# Designing a minibinder against primosomal replication protein N

The binder covers a patch of strands and adjoining loops on primosomal replication protein N from Pseudomonadota, where nonpolar side chains lie among polar and positively charged ones. No experiment stands behind the structures or binding outcomes here; all are predictions.

Target sequence: MNRMVLQAAVIERGAMRYTPAGLPALDLRLEHESTVTEAGHPRKLRLELKAVVIGPLAQRVNQVELGVPQQFAGFLASQRNGRGVVLHITELL

Starting binder, 71 residues: DAYKEEFLRQVRELMEMARRSGSREIRRRVMRVVNYYMEKYENGDLSEEDFYEFRADFMALYAEEMRRLAS

The two are predicted to dock like this:
């Protein structure tokens, strides 16, 4: 199973681009903030995550208000050459 | 790398679909996709991210051909 749900705000959104077959795609940077309990202690978290949307959903994500938290669902994939991971968004929940 | 082997299998499948298609437009679009990603593969630049984008294109073209045949 590789499914992740993250509440995050879009803090950067690239221009709509198109794949060789003509599918719309968006490149995003997401920001998540929360407070969690770890080993009995509160910990404030902030992280940034690269994301991408490929296909018709990109149109809806292009309309999301920047800086306003949304729930995104998708799968994580590695990037080559030390770039880390990227969230492939497949759902707006 | 398992995704590179799967990429090559899917390229062959997509080209076979294009060969059988009665649509010149479908054949042209398939060749555009294959040429783009095969260049990356041949240059050692095909990433796993590239493979996921190729898969999205693959599925879209396959679905379009199936819809065309059903009409």
């Amino acid at each position: 199973m590789n499914r992740m749900v993250l509440q995050a705000a879009v803090i950067e959104r690239g221009a709509m681009r198109y794949t060789p077959a003509g599918l719309p795609a968006l490149d995003l940077r997401l920001e998540h903030e929360s407070t969690v309990t770890e080993a009995g202690h509160p910990r404030k978290l902030r992280l940034e995550l690269k994301a991408v949307v490929i296909g018709p959903l990109a149109q809806r994500v292009n309309q999301v208000e920047l800086g306003v938290p949304q729930q995104f669902a998708g799968f994580l994939a590695s990037q080559r050459n030390g770039r880390g991971v990227v969230l492939h968004i497949t759902e707006l929940l | 790398d398992a995704y590179k082997e799967e990429f090559l299998r899917q390229v062959r499948e997509l080209m076979e679909m294009a060969r059988r298609s009665g649509s010149r437009e479908i054949r042209r679009r398939v060749m555009r996709v294959v040429n783009y990603y095969m260049e990356k593969y041949e240059n050692g630049d095909l990433s796993e991210e590239d493979f996921y984008e190729f898969r999205a294109d693959f599925m879209a073209l396959y679905a379009e051909e199936m819809r065309r045949l059903a009409s």

At the start, binder helix 2 rests against the target loop containing P20 and A21, while helix 3 lies across the neighbouring strands. Each mutant applies script-chosen swaps to the current lead, meaning the best binder so far, and is compared with it.

## Y3A/R32Y/V33M/Y37F

With Y3A/R32Y/V33M/Y37F, the binder is predicted to bind the target far less avidly. In the starting design, binder Y3 hydrogen-bonds to target R80. On helix 2, R32 hydrogen-bonds to the backbone of target P20, while V33 and Y37 pack against that proline. The mutant cannot be placed reliably on the target, so its contacts are unknown and no single swap can be blamed.

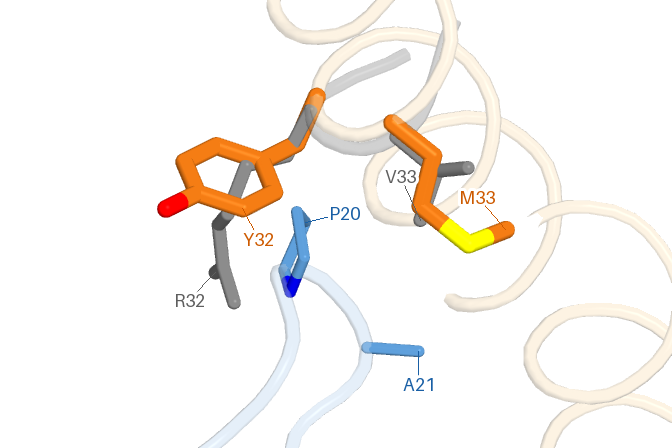
R32Y and V33M are overlaid on the earlier pose, with old side chains gray, new ones orange, and target P20 and A21 blue. The close-ups each come from a single predicted structure, whose polar contacts are dashed; some don't hold up in repeat predictions, and the text doesn't count them.

## L46M/E53R

Predicted affinity after L46M/E53R stands far below that of the current lead. Binder loop residue L46 has no steady contact, but E53 on helix 3 forms a salt bridge with target R17 and touches target I54. No dependable complex emerges. A likely reason is that arginine replaces an attraction to target R17 with repulsion.

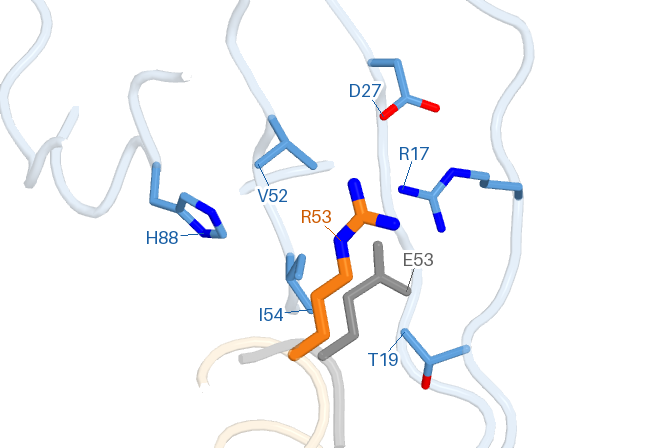
E53R is shown with target R17, T19 and I54.

## E49Y/D57W

For binding to the target, E49Y/D57W is computed to be very harmful. In the lead, binder E49 hydrogen-bonds to target H88, and binder D57 to target T19 and the backbone of target A21. Both helix 3 acids become bulky aromatics, which probably cannot reproduce that bonding geometry. The mutant's position on the target is unresolved.

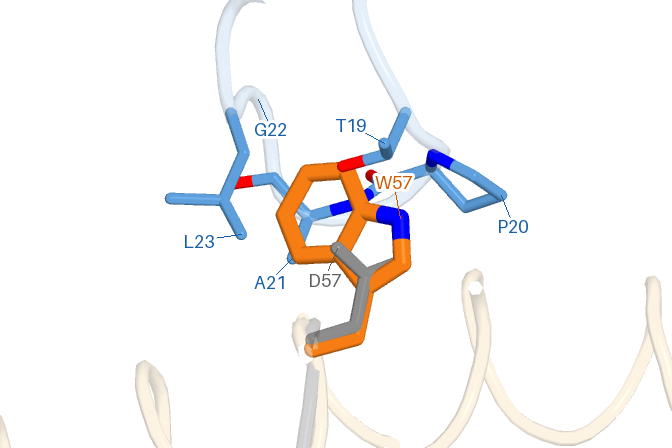
D57W is overlaid on the earlier pose beside target T19, P20, A21 and L23.

## S47D/E48D/F58Y/L61M

As a variant of the current lead, S47D/E48D/F58Y/L61M is a stronger predicted binder. In the binder's loop, D47 keeps serine's contact with target R80 and adds a salt bridge. On helix 3, position 48 still only grazes target S78, position 58 has no steady contact, and position 61 still meets target A21. Binder R29 trades its hydrogen bond to target A21 for packing. The new charge pair is a plausible contributor, though it is not isolated. All four swaps carry forward.

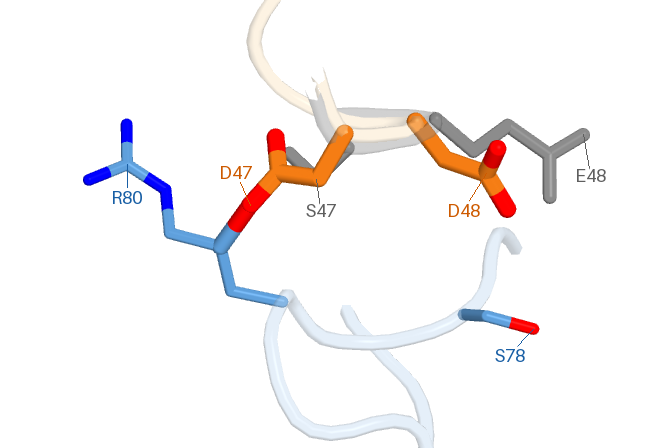
S47D and E48D are shown with target S78 and R80.

## K40I/D47A/D50S/D57G

If the binder takes on K40I/D47A/D50S/D57G, its engagement with the target is expected to be severely impaired. Replacing binder K40 removes a positive charge near target R80, but the salt bridges from binder D47 and D50 to that arginine go too. Glycine at 57 removes the side chain that bonds to target T19 and A21, and may loosen helix 3. No trustworthy pose is found.

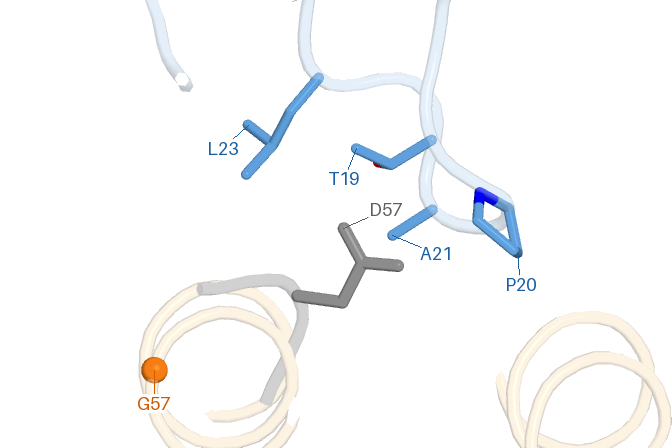
D57G is overlaid on the earlier pose near target T19, P20 and A21.

## Y52R/E53L

With Y52R/E53L, the binder is predicted to bind less avidly. Binder Y52 lies against target F75, A77 and H88, whereas arginine keeps only the histidine contact. Leucine at 53 packs against target T19 and I54 but cannot form the salt bridge to target R17. Binder E49 also ends up near the like-charged target D27. Lost aromatic packing and poorer charge matching may both contribute.

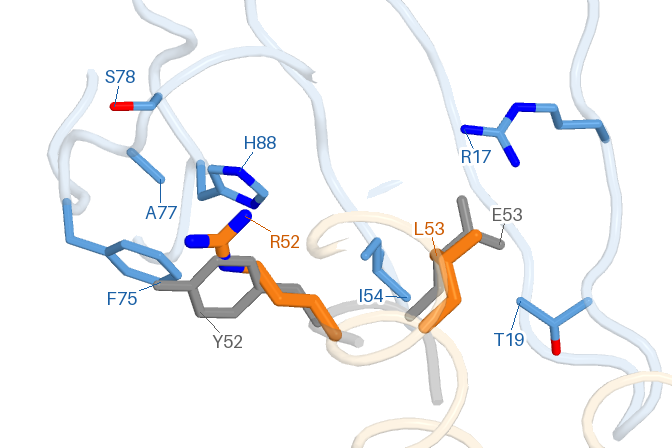
Y52R and E53L are shown with target R17, I54, F75, A77 and H88.

## Y36I/M61W

Computed affinity after Y36I/M61W falls far below that of the current lead. Binder Y36 and M61 meet target P20 and A21 respectively, approaching the same loop from different helices. Isoleucine lacks the flat ring that often suits proline, and tryptophan may be too large beside the alanine. Without a reliable model of the complex, both explanations remain tentative.

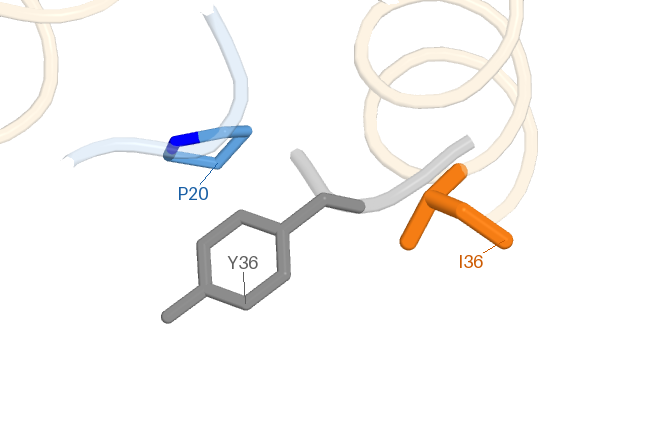
Y36I is overlaid on the earlier pose beside target P20.

## D48E/E49S

For binding to the target, D48E/E49S is predicted to be beneficial. Where aspartate only grazes target S78, the longer binder E48 packs against target A77 and S78 and hydrogen-bonds to that serine's side chain and backbone. Binder S49 retains a hydrogen bond to target H88 and adds a backbone-to-backbone bond with target S78.

Nearby, binder D47 gains contact with target Q79 and a bond to the backbone of target R80, although binder R29 and Y52 lose some packing. A longer side chain at 48 beside a smaller one at 49 seems to seat the start of helix 3 more closely. Both swaps carry forward.

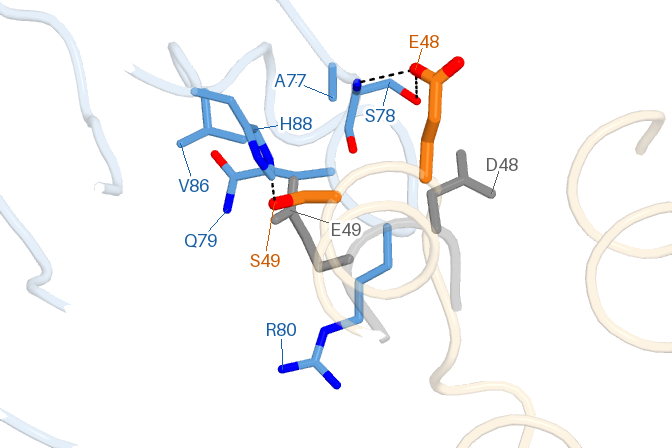
D48E and E49S are shown with target A77, S78, Q79, R80 and H88.

## Y37I/D57R

As a variant of the current lead, Y37I/D57R is a far weaker predicted binder, with no settled pose. Binder Y37 gives up the ring that meets target P20. At 57, a short hydrogen-bond acceptor becomes a long, positively charged donor, probably a poor partner for target T19 and the backbone of target A21.

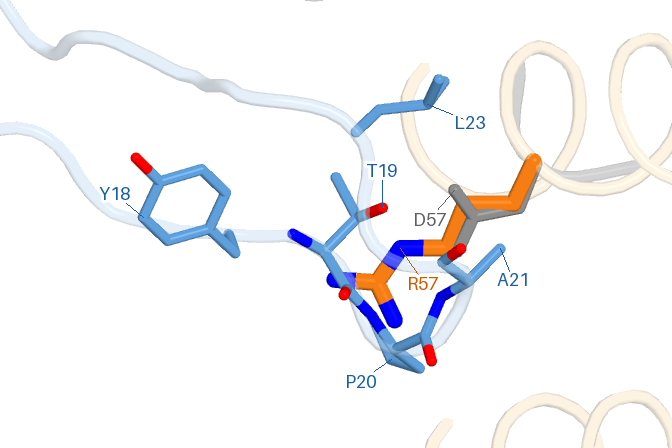
D57R is overlaid on the earlier pose near target T19, P20 and A21.

## Y37R/Y52E/E53R/A60G

If the binder takes on Y37R/Y52E/E53R/A60G, its engagement is expected to be greatly impaired. Binder Y37, Y52 and A60 cover target P20, F75 and L23 respectively, and charged residues or glycine seem ill suited to those nonpolar partners. E53R again reverses the charge facing target R17. The mutant's placement is too uncertain to show which loss matters most.

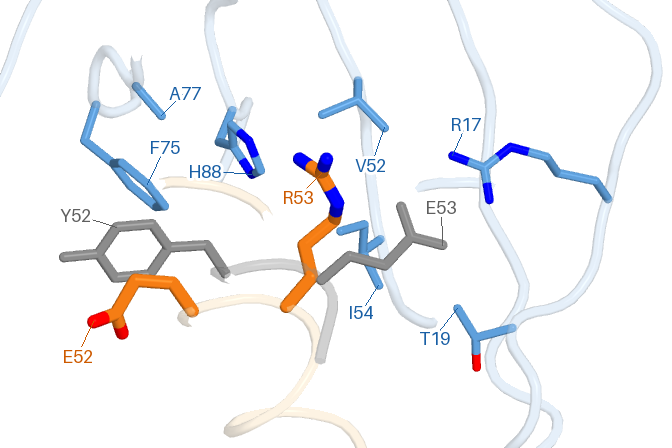
E53R and Y52E are overlaid on the earlier pose with target R17, I54, F75 and H88.

## D47S/S49E

With D47S/S49E, the binder is modelled as binding far less avidly. Serine at 47 still touches target R80 but loses the bond to its backbone and the contact with target Q79. Glutamate at 49 lies against target Q79 and V86, without serine's bonds to target S78 and H88. The unchanged binder E48 also loses its bonds to target S78, which suggests that the whole segment is displaced. A salt bridge from binder D50 to target R80 apparently does not compensate.

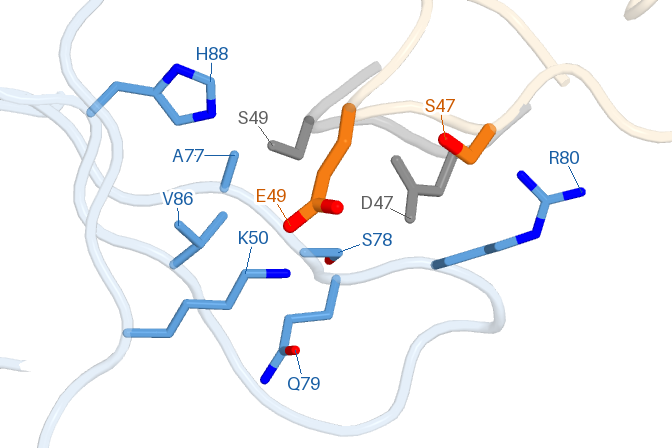
S49E and D47S are shown with target S78, Q79, R80, V86 and H88.

## Y36Q/A56L

Predicted affinity after Y36Q/A56L stands far below that of the current lead. Glutamine at 36 still touches target P20, though without a ring. On helix 3, A56 only brushes target L23 and I54, while leucine packs against the isoleucine. Binder D47 and D50 gain salt bridges to target R80, but D47 loses its bond to that residue's backbone. Added bulk may shift the helix, or the missing ring may be the greater cost.

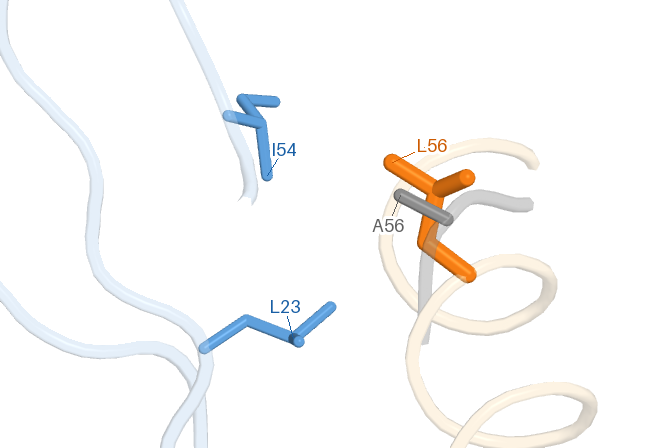
A56L is shown with target L23 and I54.

## M31Q/Y36Q/E48L/A60L

For binding to the target, M31Q/Y36Q/E48L/A60L is computed to be very harmful. Leucine at 48 keeps contact with target A77, but its side chain cannot hydrogen-bond to target S78. Binder Q36 and L60 still meet target P20 and L23 respectively, and position 31 has no steady contact either way. The lost bonds are the clearest change, although Y36Q is shared with the previous mutant and may also contribute.

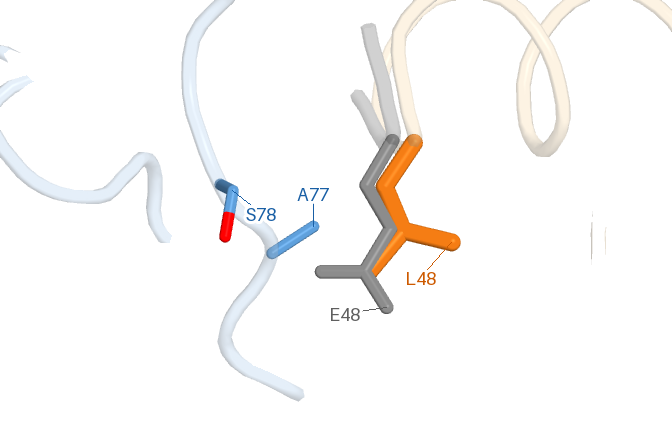
E48L is shown with target A77 and S78.

## R32F/E48Y

As a variant of the current lead, R32F/E48Y is a weaker predicted binder. Phenylalanine at 32 packs against target P20, which arginine hardly reaches. Tyrosine at 48 touches target S78 without glutamate's hydrogen bonds, and binder D47 and S49 lose their bonds to the target backbone. The extra packing seems insufficient to replace this polar network.

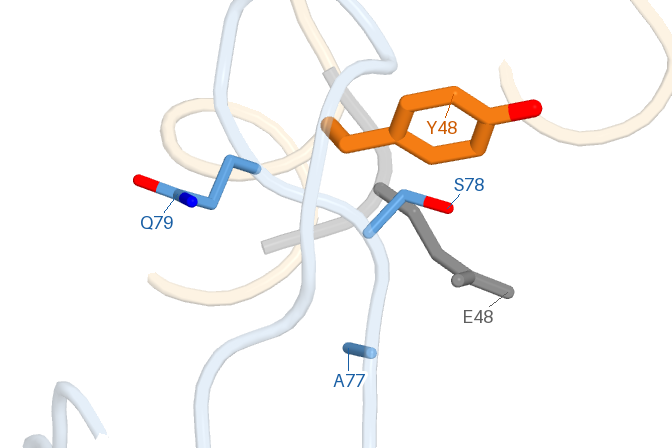
E48Y is shown with target A77, S78 and Q79.

## Y36F/E48W/E53K/D57A

If the binder takes on Y36F/E48W/E53K/D57A, its engagement is predicted to be severely impaired. Phenylalanine preserves a ring at 36, but helix 3 loses the acids at 48, 53 and 57 that engage target S78, R17 and T19 respectively. Their combined loss is the likelier cause, though there is no credible bound arrangement to inspect.

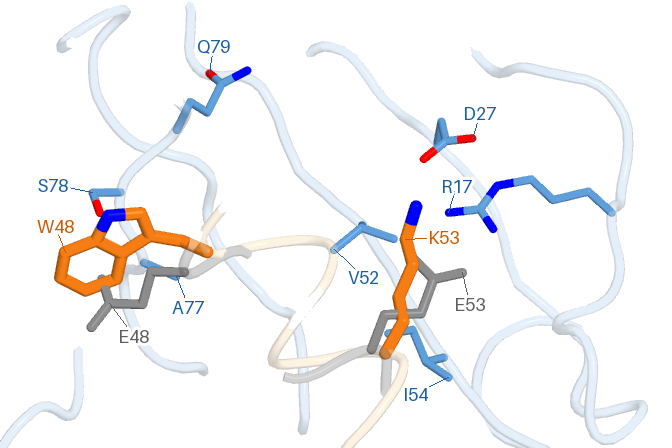
E48W and E53K are overlaid on the earlier pose with target R17, I54, A77 and S78.

## R32E/Y37F

With R32E/Y37F, the binder is expected to bind about as well as before, and the current lead stays. Position 32 only skims target P20 with either charge. Phenylalanine at 37 packs against that proline as tyrosine does, suggesting that the hydroxyl is dispensable. Y37F is therefore unlikely to explain the first mutant's loss by itself.

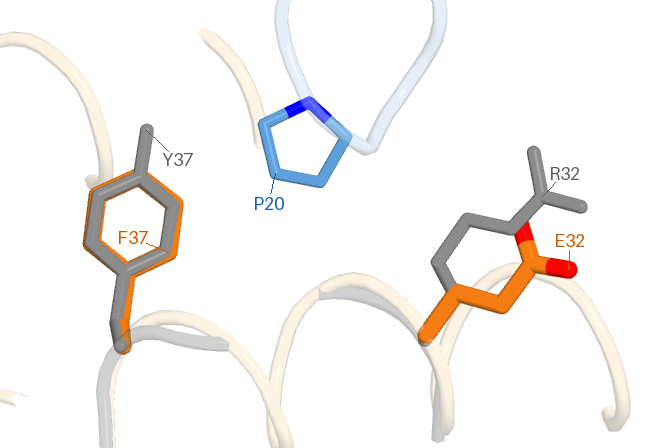
Y37F and R32E are shown with target P20.

## R32F/V33W/Y36V/Y52L

Modelled affinity after R32F/V33W/Y36V/Y52L lies far below that of the current lead. Binder W33 and V36 keep their predecessors' partners on the target's P20–A21 loop, while binder F32 makes no steady contact. Position 52 trades target F75 for target H88, and binder D47 and E48 lose some contacts. Reshaping helix 2 may disturb the wider fit, but the contacts identify no single cause.

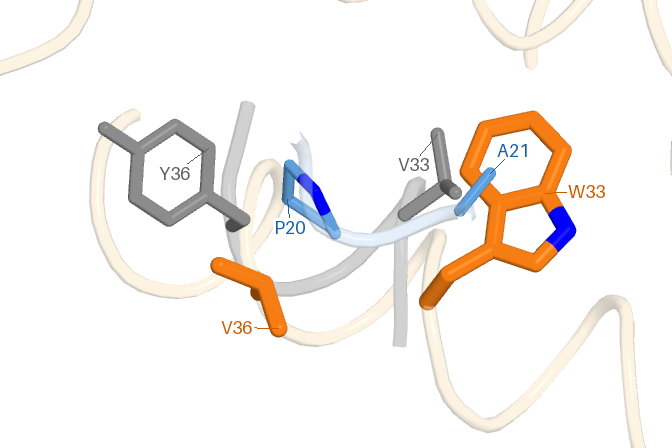
V33W and Y36V are shown with target P20 and A21.

## K40L/M61L

For binding to the target, K40L/M61L is predicted to be beneficial. Position 40 on helix 2 has no steady contact before or after, and leucine at 61 meets target A21 as methionine does. The contacts do not explain the gain. Removing a lysine that lies near target R80 in some earlier models could help, but neither swap is tested alone. Both carry forward.

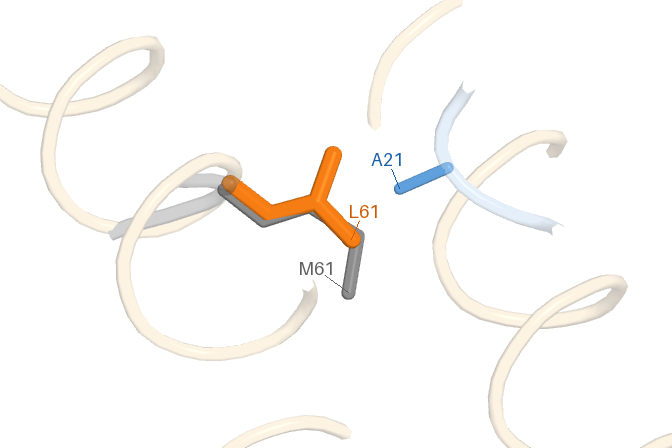
M61L is shown with target A21.

## M17L/D47S

As a variant of the current lead, M17L/D47S is predicted to be about equally effective, and it is not adopted. Position 17 on helix 1 has no steady contact. Serine at 47 keeps the packing against target Q79 and R80 but loses the backbone bond, while binder R32 gains a bond to the backbone of target P20. This tolerance points to S49E as the main cost in D47S/S49E, although the backgrounds differ.

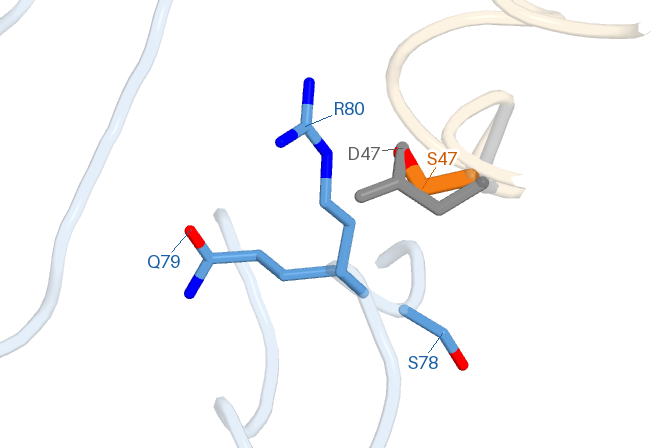
D47S is shown with target S78, Q79 and R80.

## The final design and what the target favors

The best design is the lead produced by K40L/M61L, which is predicted to bind far better than the start. Its net changes are K40L/S47D/E49S/F58Y, because positions 48 and 61 return to their original residues.

Final binder: DAYKEEFLRQVRELMEMARRSGSREIRRRVMRVVNYYMELYENGDLDESDFYEFRADYMALYAEEMRRLAS

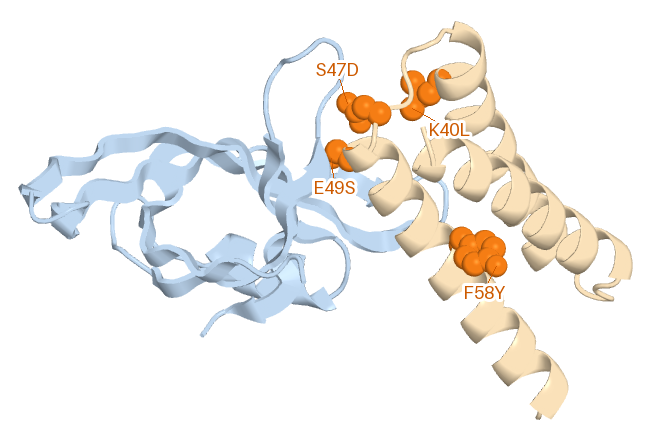
The final complex shows the target in pale blue and the binder in pale orange, with side chains that differ from the start as orange spheres.

The predictions favor well-placed polar groups along binder helix 3. Glutamate at 48 paired with a small serine at 49 engages target S78 and H88. Glutamate at 53 complements target R17, and aspartate at 57 bonds to target T19 and the backbone of target A21. In the preceding binder loop, either aspartate or serine at 47 can lie against target Q79 and R80.

They also favor close nonpolar packing around the target's P20–A21 loop, supplied by binder V33, Y36, L61 and either tyrosine or phenylalanine at 37. Binder Y52 covers target F75, and the small binder A60 meets target L23. Binder R29 adds a bond to the backbone of target A21, while position 32 tolerates either charge.

The predictions disfavor positive charge at binder position 53, replacement of binder D57, hydrophobic or aromatic residues at 48, loss of the rings at 36, 37 or 52, and extra bulk at 33, 56 or 60. Because every mutant combines swaps, these preferences for individual positions remain inferences.